# Antibody Fv variants against a fatty acid kinase subunit A-like domain

The target is a fatty acid kinase subunit A-like middle domain-containing protein from the Terrabacteria group, possibly a single domain of it: MKNRFDTQLLIEGHDLDEDVIHEGILNCAEGDCLLVVGDEDLIKVHYHTDTPWKVLEYAATQGDIHTIIIENMERQANGLHG

The starting antibody Fv: VH: QVQLQESGPGLVKPSETLSLTCTVSGFSVIGESWHWVRQAPGKGLEWLGVITESGKTFYNTPFTSRLTISVDTSKNQFSLKLSSVTAADTAVYYCARGDAGAFDHWGQGTLVTVSS VL: EIVLTQSPDFQSVTPKEKVTITCRASQSVIFLLHWYQQKPDQSPKLLIKHVDELESGIPSRFSGSGSGTDFTLTINSLEAEDAATYYCQQSNARPWTFGQGTKLEIK

This is the structural model for those sequences.
């Protein structure tokens, strides 16, 4: 399985731009299923990647990151805790 | 393996439109980001713009009014049009694939000379 | 616009020597910095992405380090084939920019 980590987080801030953050995540981490939605104050990110720490490092430059959930989907597919 | 090949006229007259095509083989043009980069003779590299995996375009500031990047999925190609060219647009033009913010595959480059 | 300033502009080097090229960004690019090699009449070749991630097929004598605004490309034991121009590139903010280049020649 590629892009094993289901990576979800919120970015809280001001003057946030969905298109900028979408591009920034693609620039920092290979992956699939990228979803970036929200407004200038709060953006939700969902991404499948093998390098979730890079997503977090980038996102932390954009705002206050919280509600971070990272689950290993390869483990889940094998009946293990993710 | 991914291969990129630029094609188009090597000579363009001032005020006309420079038009180039990048043919992608070994990979689908769909779902990737595609860039144009140029290099004036003896000079460094200059990023021109991108068409993203979602089909959005972003252009470097000096080119916002003159540059168009587009994709032809039926031919597995993407293209560049630069209008109102001058001698300052003389350069080698490269197409490139974006990957995680870097350019991991480049075409061979094609020299375009703007001259009367 | 983020300006990348490389140092030196030019260096004449002896095979087997350690070579260090620096790239300084006018503002932070975090880890979104990449290195390319370009030989005469060739397209650039990606050496390293994200500061220190060596691309497949690139010799292990190439390495990268740094963060934020200060970055280094190191060639630990120079080979004759490494004579080329080297560029850094950032992808933290549009427009994406390159350094001015560092030309390495063999003594």
């Amino acid at each position: 399985m590629k892009n094993r980590f289901d990576t979800q987080l919120l970015i809280e801030g001001h003057d946030l731009d969905e298109d900028v953050i979408h591009e920034g995540i693609l620039n920092c981490a290979e992956g699939d299923c990228l979803l970036v939605v929200g407004d200038e104050d709060l953006i939700k990110v969902h991404y499948h990647t093998d390098t979730p720490w890079k997503v977090l490092e980038y996102a932390a430059t954009q705002g206050d990151i919280h509600t971070i959930i990272i689950e290993n989907m390869e483990r889940q597919a094998n009946g293990l805790h993710g | 393996q991914v291969q990129l090949q630029e094609s188009g006229p090597g000579l363009v007259k001032p005020s006309e439109t420079l038009s180039l095509t990048c043919t992608v083989s070994g990979f689908s043009v769909i779902g990737e980001s595609w860039h144009w980069v140029r290099q004036a003779p003896g000079k460094g590299l200059e990023w021109l713009g991108v068409i993203t995996e979602s089909g959005k375009t972003f252009y470097n500031t000096p080119f916002t009014s003159r540059l168009t990047i587009s994709v032809d999925t039926s031919k597995n190609q993407f293209s560049l049009k630069l209008s109102s060219v001058t001698a300052a647009d003389t350069a080698v033009y490269y197409c490139a694939r974006g990957d995680a913010g870097a350019f991991d595959h480049w075409g061979q480059g094609t020299l375009v000379t703007v001259s009367s | 616009e983020i300006v990348l300033t490389q140092s030196p502009d030019f260096q004449s080097v002896t095979p087997k020597e350690k070579v260090t090229i620096t790239c300084r960004a006018s503002q932070s690019v975090i880890f979104l910095l990449h290195w390319y090699q370009q030989k005469p009449d060739q397209s650039p070749k990606l050496l390293i992405k994200h500061v220190d991630e060596l691309e497949s097929g690139i010799p292990s004598r190439f390495s990268g380090s740094g963060s934020g605004t200060d970055f280094t490309l190191t060639i630990n034991s120079l080979e004759a084939e490494d004579a080329a121009t080297y560029y850094c590139q950032q992808s933290n903010a549009r427009p994406w920019t390159f350094g001015q280049g560092t030309k390495l020649e063999i003594k």

The site centres on two helical stretches of the target. One contributes Asp19, Val20, His22, Glu23, Leu26, Asn27 and Cys28, followed by Ala29 and Glu30 in a loop. The other presents Lys54, Glu57, Tyr58 and Thr61.

Binder residues are marked HC (heavy chain) or LC (light chain) and numbered sequentially along each chain. Each design is made from and compared with the baseline, the best sequence so far. All structures and outcomes are computed predictions, and none has been checked by experiment.

## 1. HC E53W

HC Glu53, in CDR-H2, rests against target Leu26. Replacing it with tryptophan is predicted to impair binding. The complex cannot be modelled reliably, so the cause is uncertain, though the indole may be too bulky for this spot.

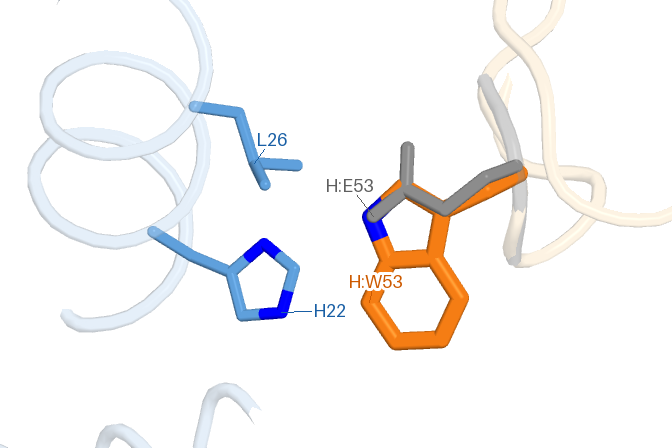
HC E53W overlaid on the baseline pose near target His22 and Leu26, with the old side chain gray, the new one orange and target residues blue. These views use one predicted model apiece and draw its polar contacts as dashes; the description keeps to bonds found in a majority of the models.

## 2. LC W96F

This mutation shrinks the CDR-L3 aromatic that lies against target Asn27. The result is a predicted loss. No dependable binding geometry emerges, but phenylalanine plausibly covers the asparagine less well than the broader indole.

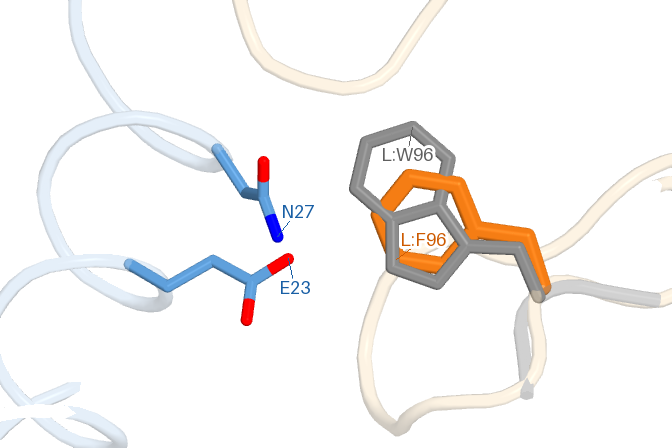
LC W96F with target Glu23 and Asn27.

## 3. LC L32F

In CDR-L1, LC Leu32 contacts target Cys28. With phenylalanine here, the Fv is expected to be a much weaker binder. Its placement on the target becomes uncertain, perhaps because a rigid ring cannot fit the space that leucine occupies.

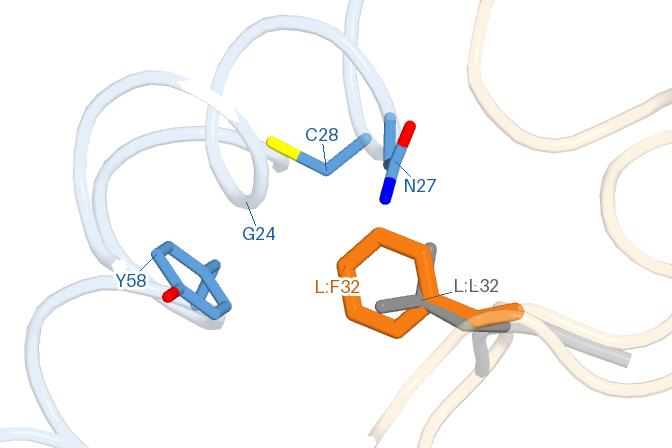
LC L32F among target Gly24, Asn27, Cys28 and Tyr58.

## 4. HC S54R

HC Ser54, in CDR-H2, makes no consistent contact with the target. Arginine in its place gives a predicted gain, and this design becomes the baseline.

The longer side chain forms a salt bridge with target Asp19 and lies against His22, so added reach and positive charge probably explain the gain. Elsewhere, LC Ile30 picks up target Glu57, and the hydrogen bond from HC Gly101 to target Asn27 rearranges. Target Glu30 loses both a salt bridge with LC Lys49 and an unfavorable approach by HC Asp99.

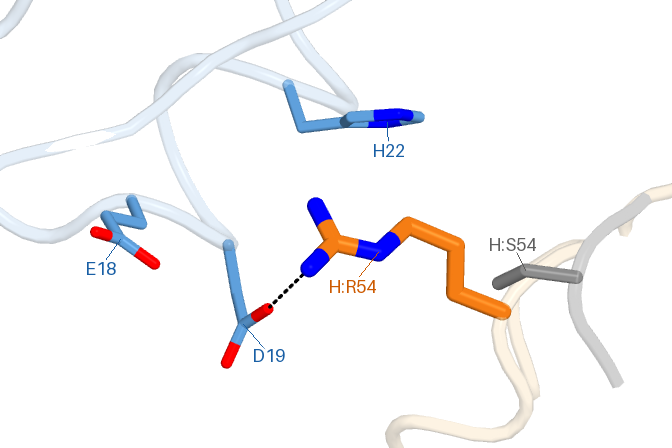
HC S54R with target Glu18, Asp19 and His22.

## 5. LC H50E

LC His50, in CDR-L2, hydrogen-bonds to the backbone of target Asn27 and touches Cys28. Glutamate leaves predicted binding essentially unchanged, and the baseline keeps histidine.

The carboxylate trades those contacts for a salt bridge with target Lys54, apparently an even exchange. Among other shifts, HC Arg54 replaces HC Glu53 as the hydrogen-bond partner of target His22, and LC Arg94 loses contact with target Val20.

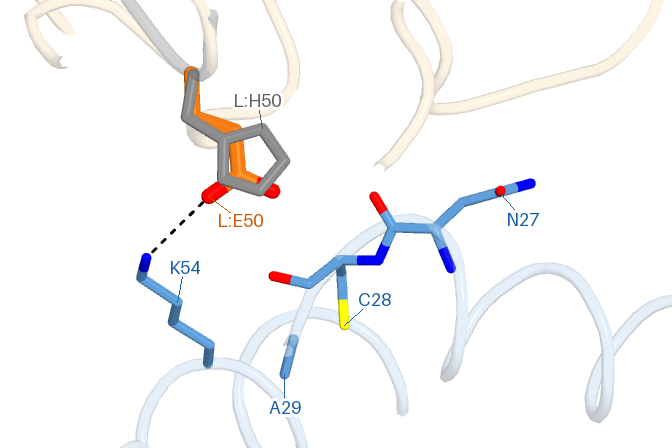
LC H50E beside target Asn27, Cys28, Ala29 and Lys54.

## 6. HC S33K

Lysine replaces HC Ser33, a CDR-H1 residue with no lasting target contact. By the model, this design is far less likely to bind. It yields no trustworthy structure to explain why. A positive charge might suit nearby target Glu23, but there may be no room for so long a side chain.

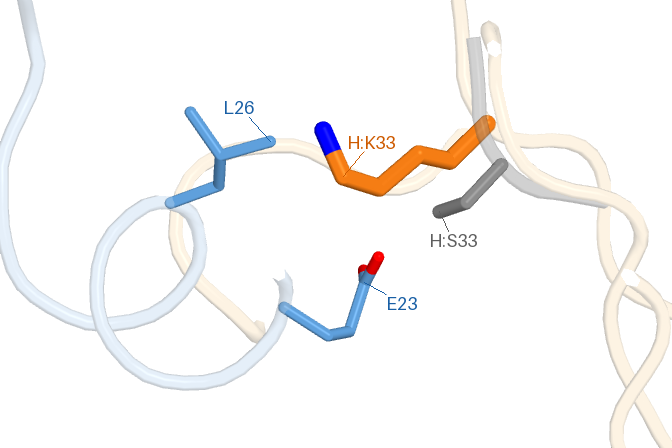
HC S33K with target Glu23 and Leu26.

## 7. HC G101L

HC Gly101, in CDR-H3, hydrogen-bonds through its backbone to target Asn27. Mutation to leucine brings a large predicted loss, and the model no longer settles on a binding mode. Glycine probably allows a close approach or a loop shape that a larger residue prevents.

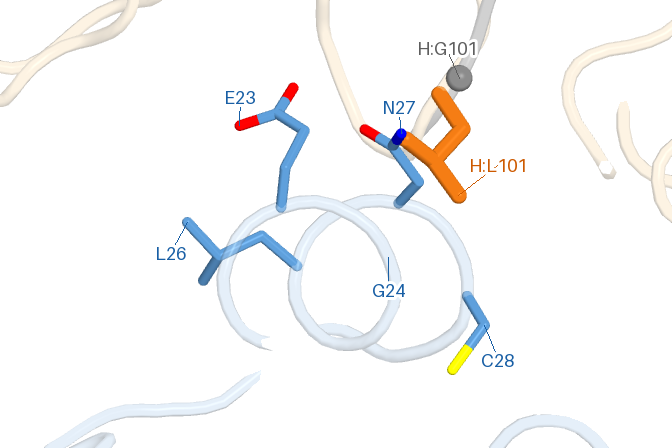
HC G101L overlaid on the baseline pose, with target Glu23, Gly24, Leu26, Asn27 and Cys28.

## 8. HC R54Y

Tyrosine takes the place of HC Arg54, which pairs with target Asp19 and leans on His22. The predicted effect is strongly negative. The resulting complex is too uncertain to interpret, but tyrosine both removes the charge and puts a stiff ring where a flexible chain was.

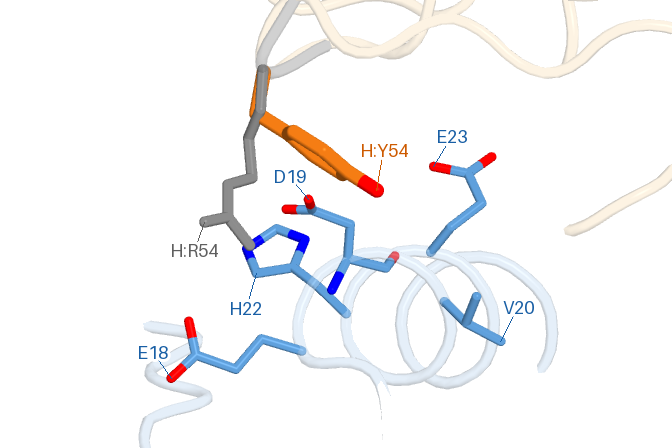
HC R54Y overlaid on the baseline pose, with target Glu18, Asp19, Val20, His22 and Glu23.

## 9. HC R54H

The same arginine, with its contacts to target Asp19 and His22, now becomes histidine. This is predicted to impair binding severely, again without a well-defined complex. Histidine is shorter and mostly neutral, so it probably cannot reproduce the reach or charge of arginine.

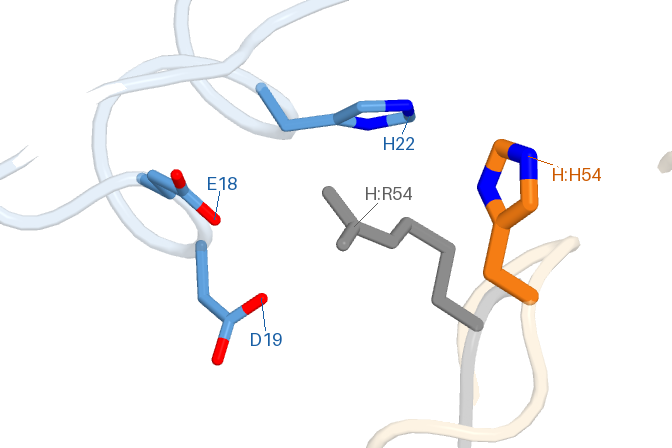
HC R54H near target Glu18, Asp19 and His22.

## 10. HC A100L

HC Ala100, in CDR-H3, only grazes target Leu26 and Asn27. The leucine design is expected to be a much stronger binder, and A100L joins S54R in the baseline.

HC Leu100 extends to target Ala29 and Glu30, while LC Arg94 loses its contact with target Val20. The gain likely comes from covering loop surface that alanine cannot reach, such as the methyl of Ala29 and the aliphatic part of Glu30.

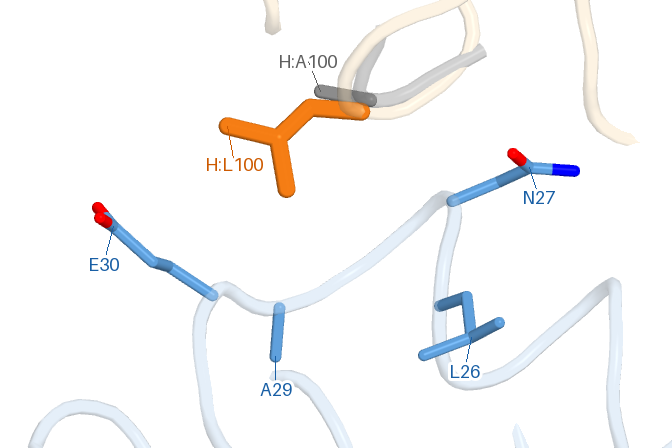
HC A100L with target Leu26, Asn27, Ala29 and Glu30.

## 11. HC E53H

In the current baseline, HC Glu53 touches target Leu26 and sits close to the like charge of Glu23. The predicted effect of histidine is neutral, so it is not carried forward.

HC His53 contacts both target residues and hydrogen-bonds to Glu23, but HC Gly101 loses its backbone hydrogen bond to target Asn27. That loss may cancel the benefit of relieving the repulsion.

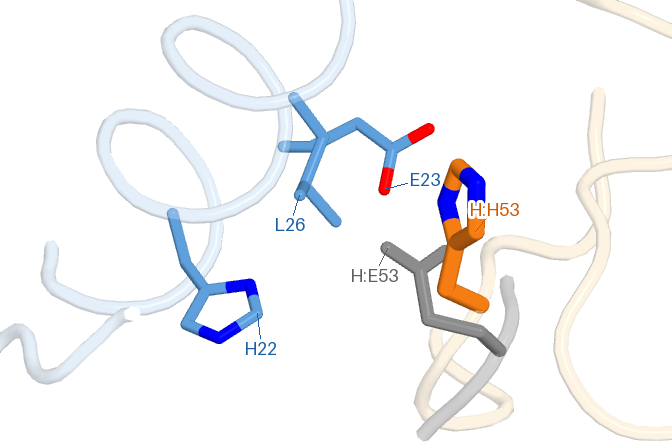
HC E53H beside target His22, Glu23 and Leu26.

## 12. LC F31W

LC Phe31, in CDR-L1, spans target Cys28, Lys54 and Glu57. Tryptophan makes the design less likely to bind, by the model.

The indole still meets Cys28 and Lys54, but its packing against Glu57 gives way to a hydrogen bond. LC His50 also loses its hydrogen bond to target Lys54, which suggests that the larger ring disturbs its neighbors.

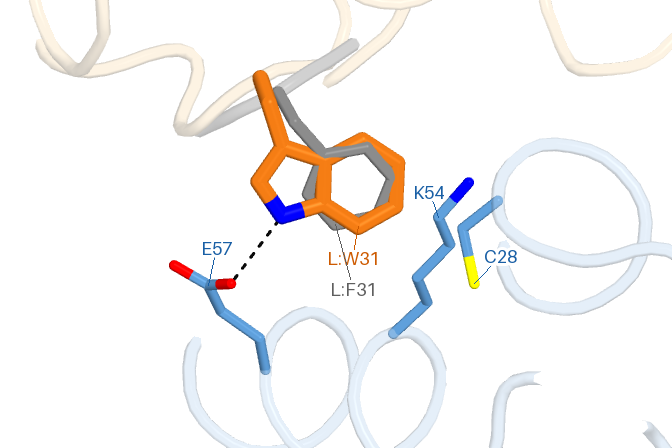
LC F31W with target Cys28, Lys54 and Glu57.

## 13. LC F31Y

This mutation adds a hydroxyl to the phenyl ring that sits against target Cys28, Lys54 and Glu57. Predicted binding holds level, and phenylalanine stays in the baseline.

Tyrosine preserves the packing and adds a hydrogen bond to the backbone of target Lys54. That bond may only repay the cost of taking the hydroxyl out of water.

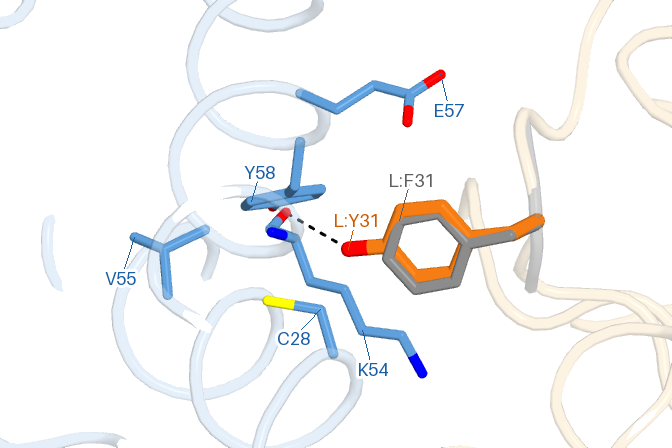
LC F31Y among target Cys28, Lys54, Val55, Glu57 and Tyr58.

## 14. HC G101T

Threonine replaces HC Gly101, whose backbone bonds to target Asn27. A much weaker binder is expected, and the Fv cannot be placed with any certainty. Since this smaller, polar residue shares leucine's large predicted loss, the likely problem is space or backbone conformation.

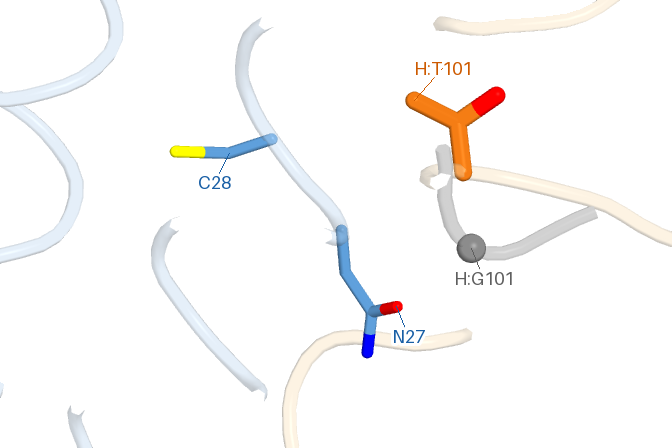
HC G101T with target Asn27 and Cys28.

## 15. LC N92L

LC Asn92, in CDR-L3, makes only glancing contact with target Tyr58 and Thr61. Leucine is predicted to improve binding and enters the baseline.

LC Leu92 settles against both residues, with no contact changes elsewhere. A nonpolar side chain of similar size probably suits the tyrosine ring and threonine methyl better than an amide does.

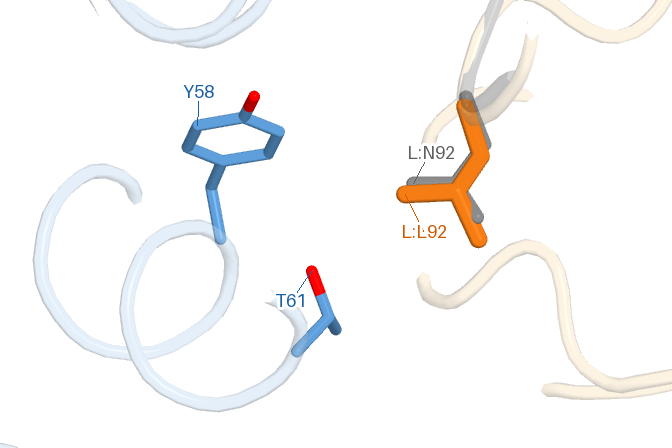
LC N92L beside target Tyr58 and Thr61.

## 16. HC R54S

This mutation restores the starting serine in place of HC Arg54, which now lies against target His22 and hydrogen-bonds to it. The outcome is a predicted loss, so arginine is retained.

Serine merely brushes target Glu23. Because arginine is favored even in a baseline that lacks its Asp19 salt bridge, reaching target His22 appears to be an important part of its contribution.

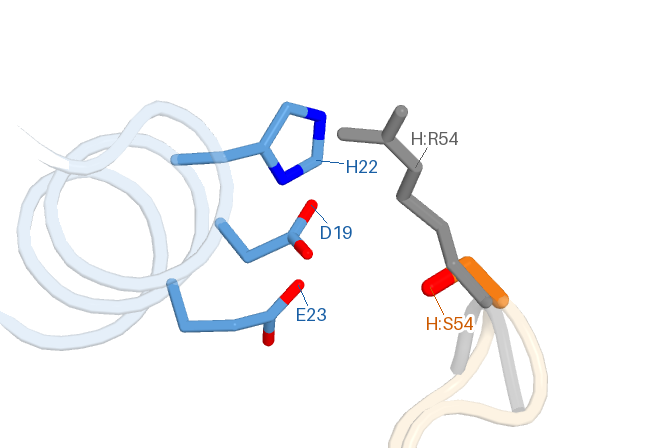
HC R54S with target Asp19, His22 and Glu23.

## The best design and what the target wants

Design 15, carrying HC S54R, HC A100L and LC N92L, ranks highest. Its interface is modelled with confidence, and it is expected to be a much stronger binder than the starting Fv.

Its sequence: VH: QVQLQESGPGLVKPSETLSLTCTVSGFSVIGESWHWVRQAPGKGLEWLGVITERGKTFYNTPFTSRLTISVDTSKNQFSLKLSSVTAADTAVYYCARGDLGAFDHWGQGTLVTVSS VL: EIVLTQSPDFQSVTPKEKVTITCRASQSVIFLLHWYQQKPDQSPKLLIKHVDELESGIPSRFSGSGSGTDFTLTINSLEAEDAATYYCQQSLARPWTFGQGTKLEIK

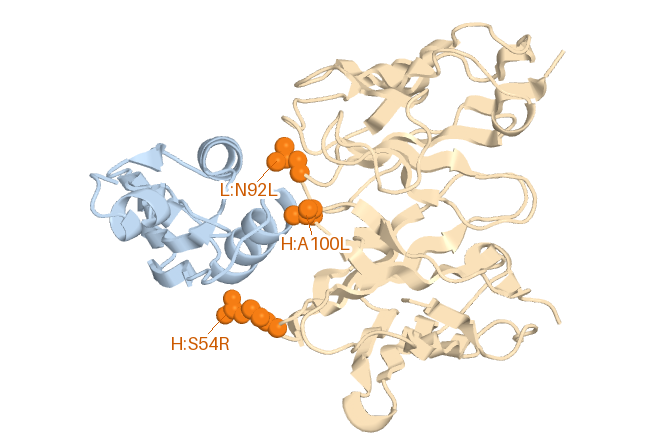
The whole final complex, with the target pale blue, the binder pale orange and side chains that differ from the start as orange spheres.

The predictions favor a close fit around target Asn27 and Cys28, made by glycine at HC 101, tryptophan at LC 96 and leucine at LC 32. Beside them, LC 31 accepts phenylalanine or tyrosine, and LC 50 accepts histidine or glutamate, as does HC 53 near target Leu26. Salt bridges from HC Lys56 to target Asp19 and from LC Glu53 to target Lys54 are also present, though no mutation tests them.

Around this centre, the predictions favor side chains that engage otherwise lightly covered surface: leucine at HC 100 for target Ala29 and Glu30, leucine at LC 92 for target Tyr58 and Thr61, and a long, positive arginine at HC 54 for target His22 and its acidic surroundings.

They argue against enlarging HC Gly101, shrinking LC Trp96, or placing rings at LC 32 or HC 54, lysine at HC 33, or tryptophan at HC 53 or LC 31. A new hydrogen bond or salt bridge does not by itself bring a predicted gain, particularly when an existing contact is lost in exchange.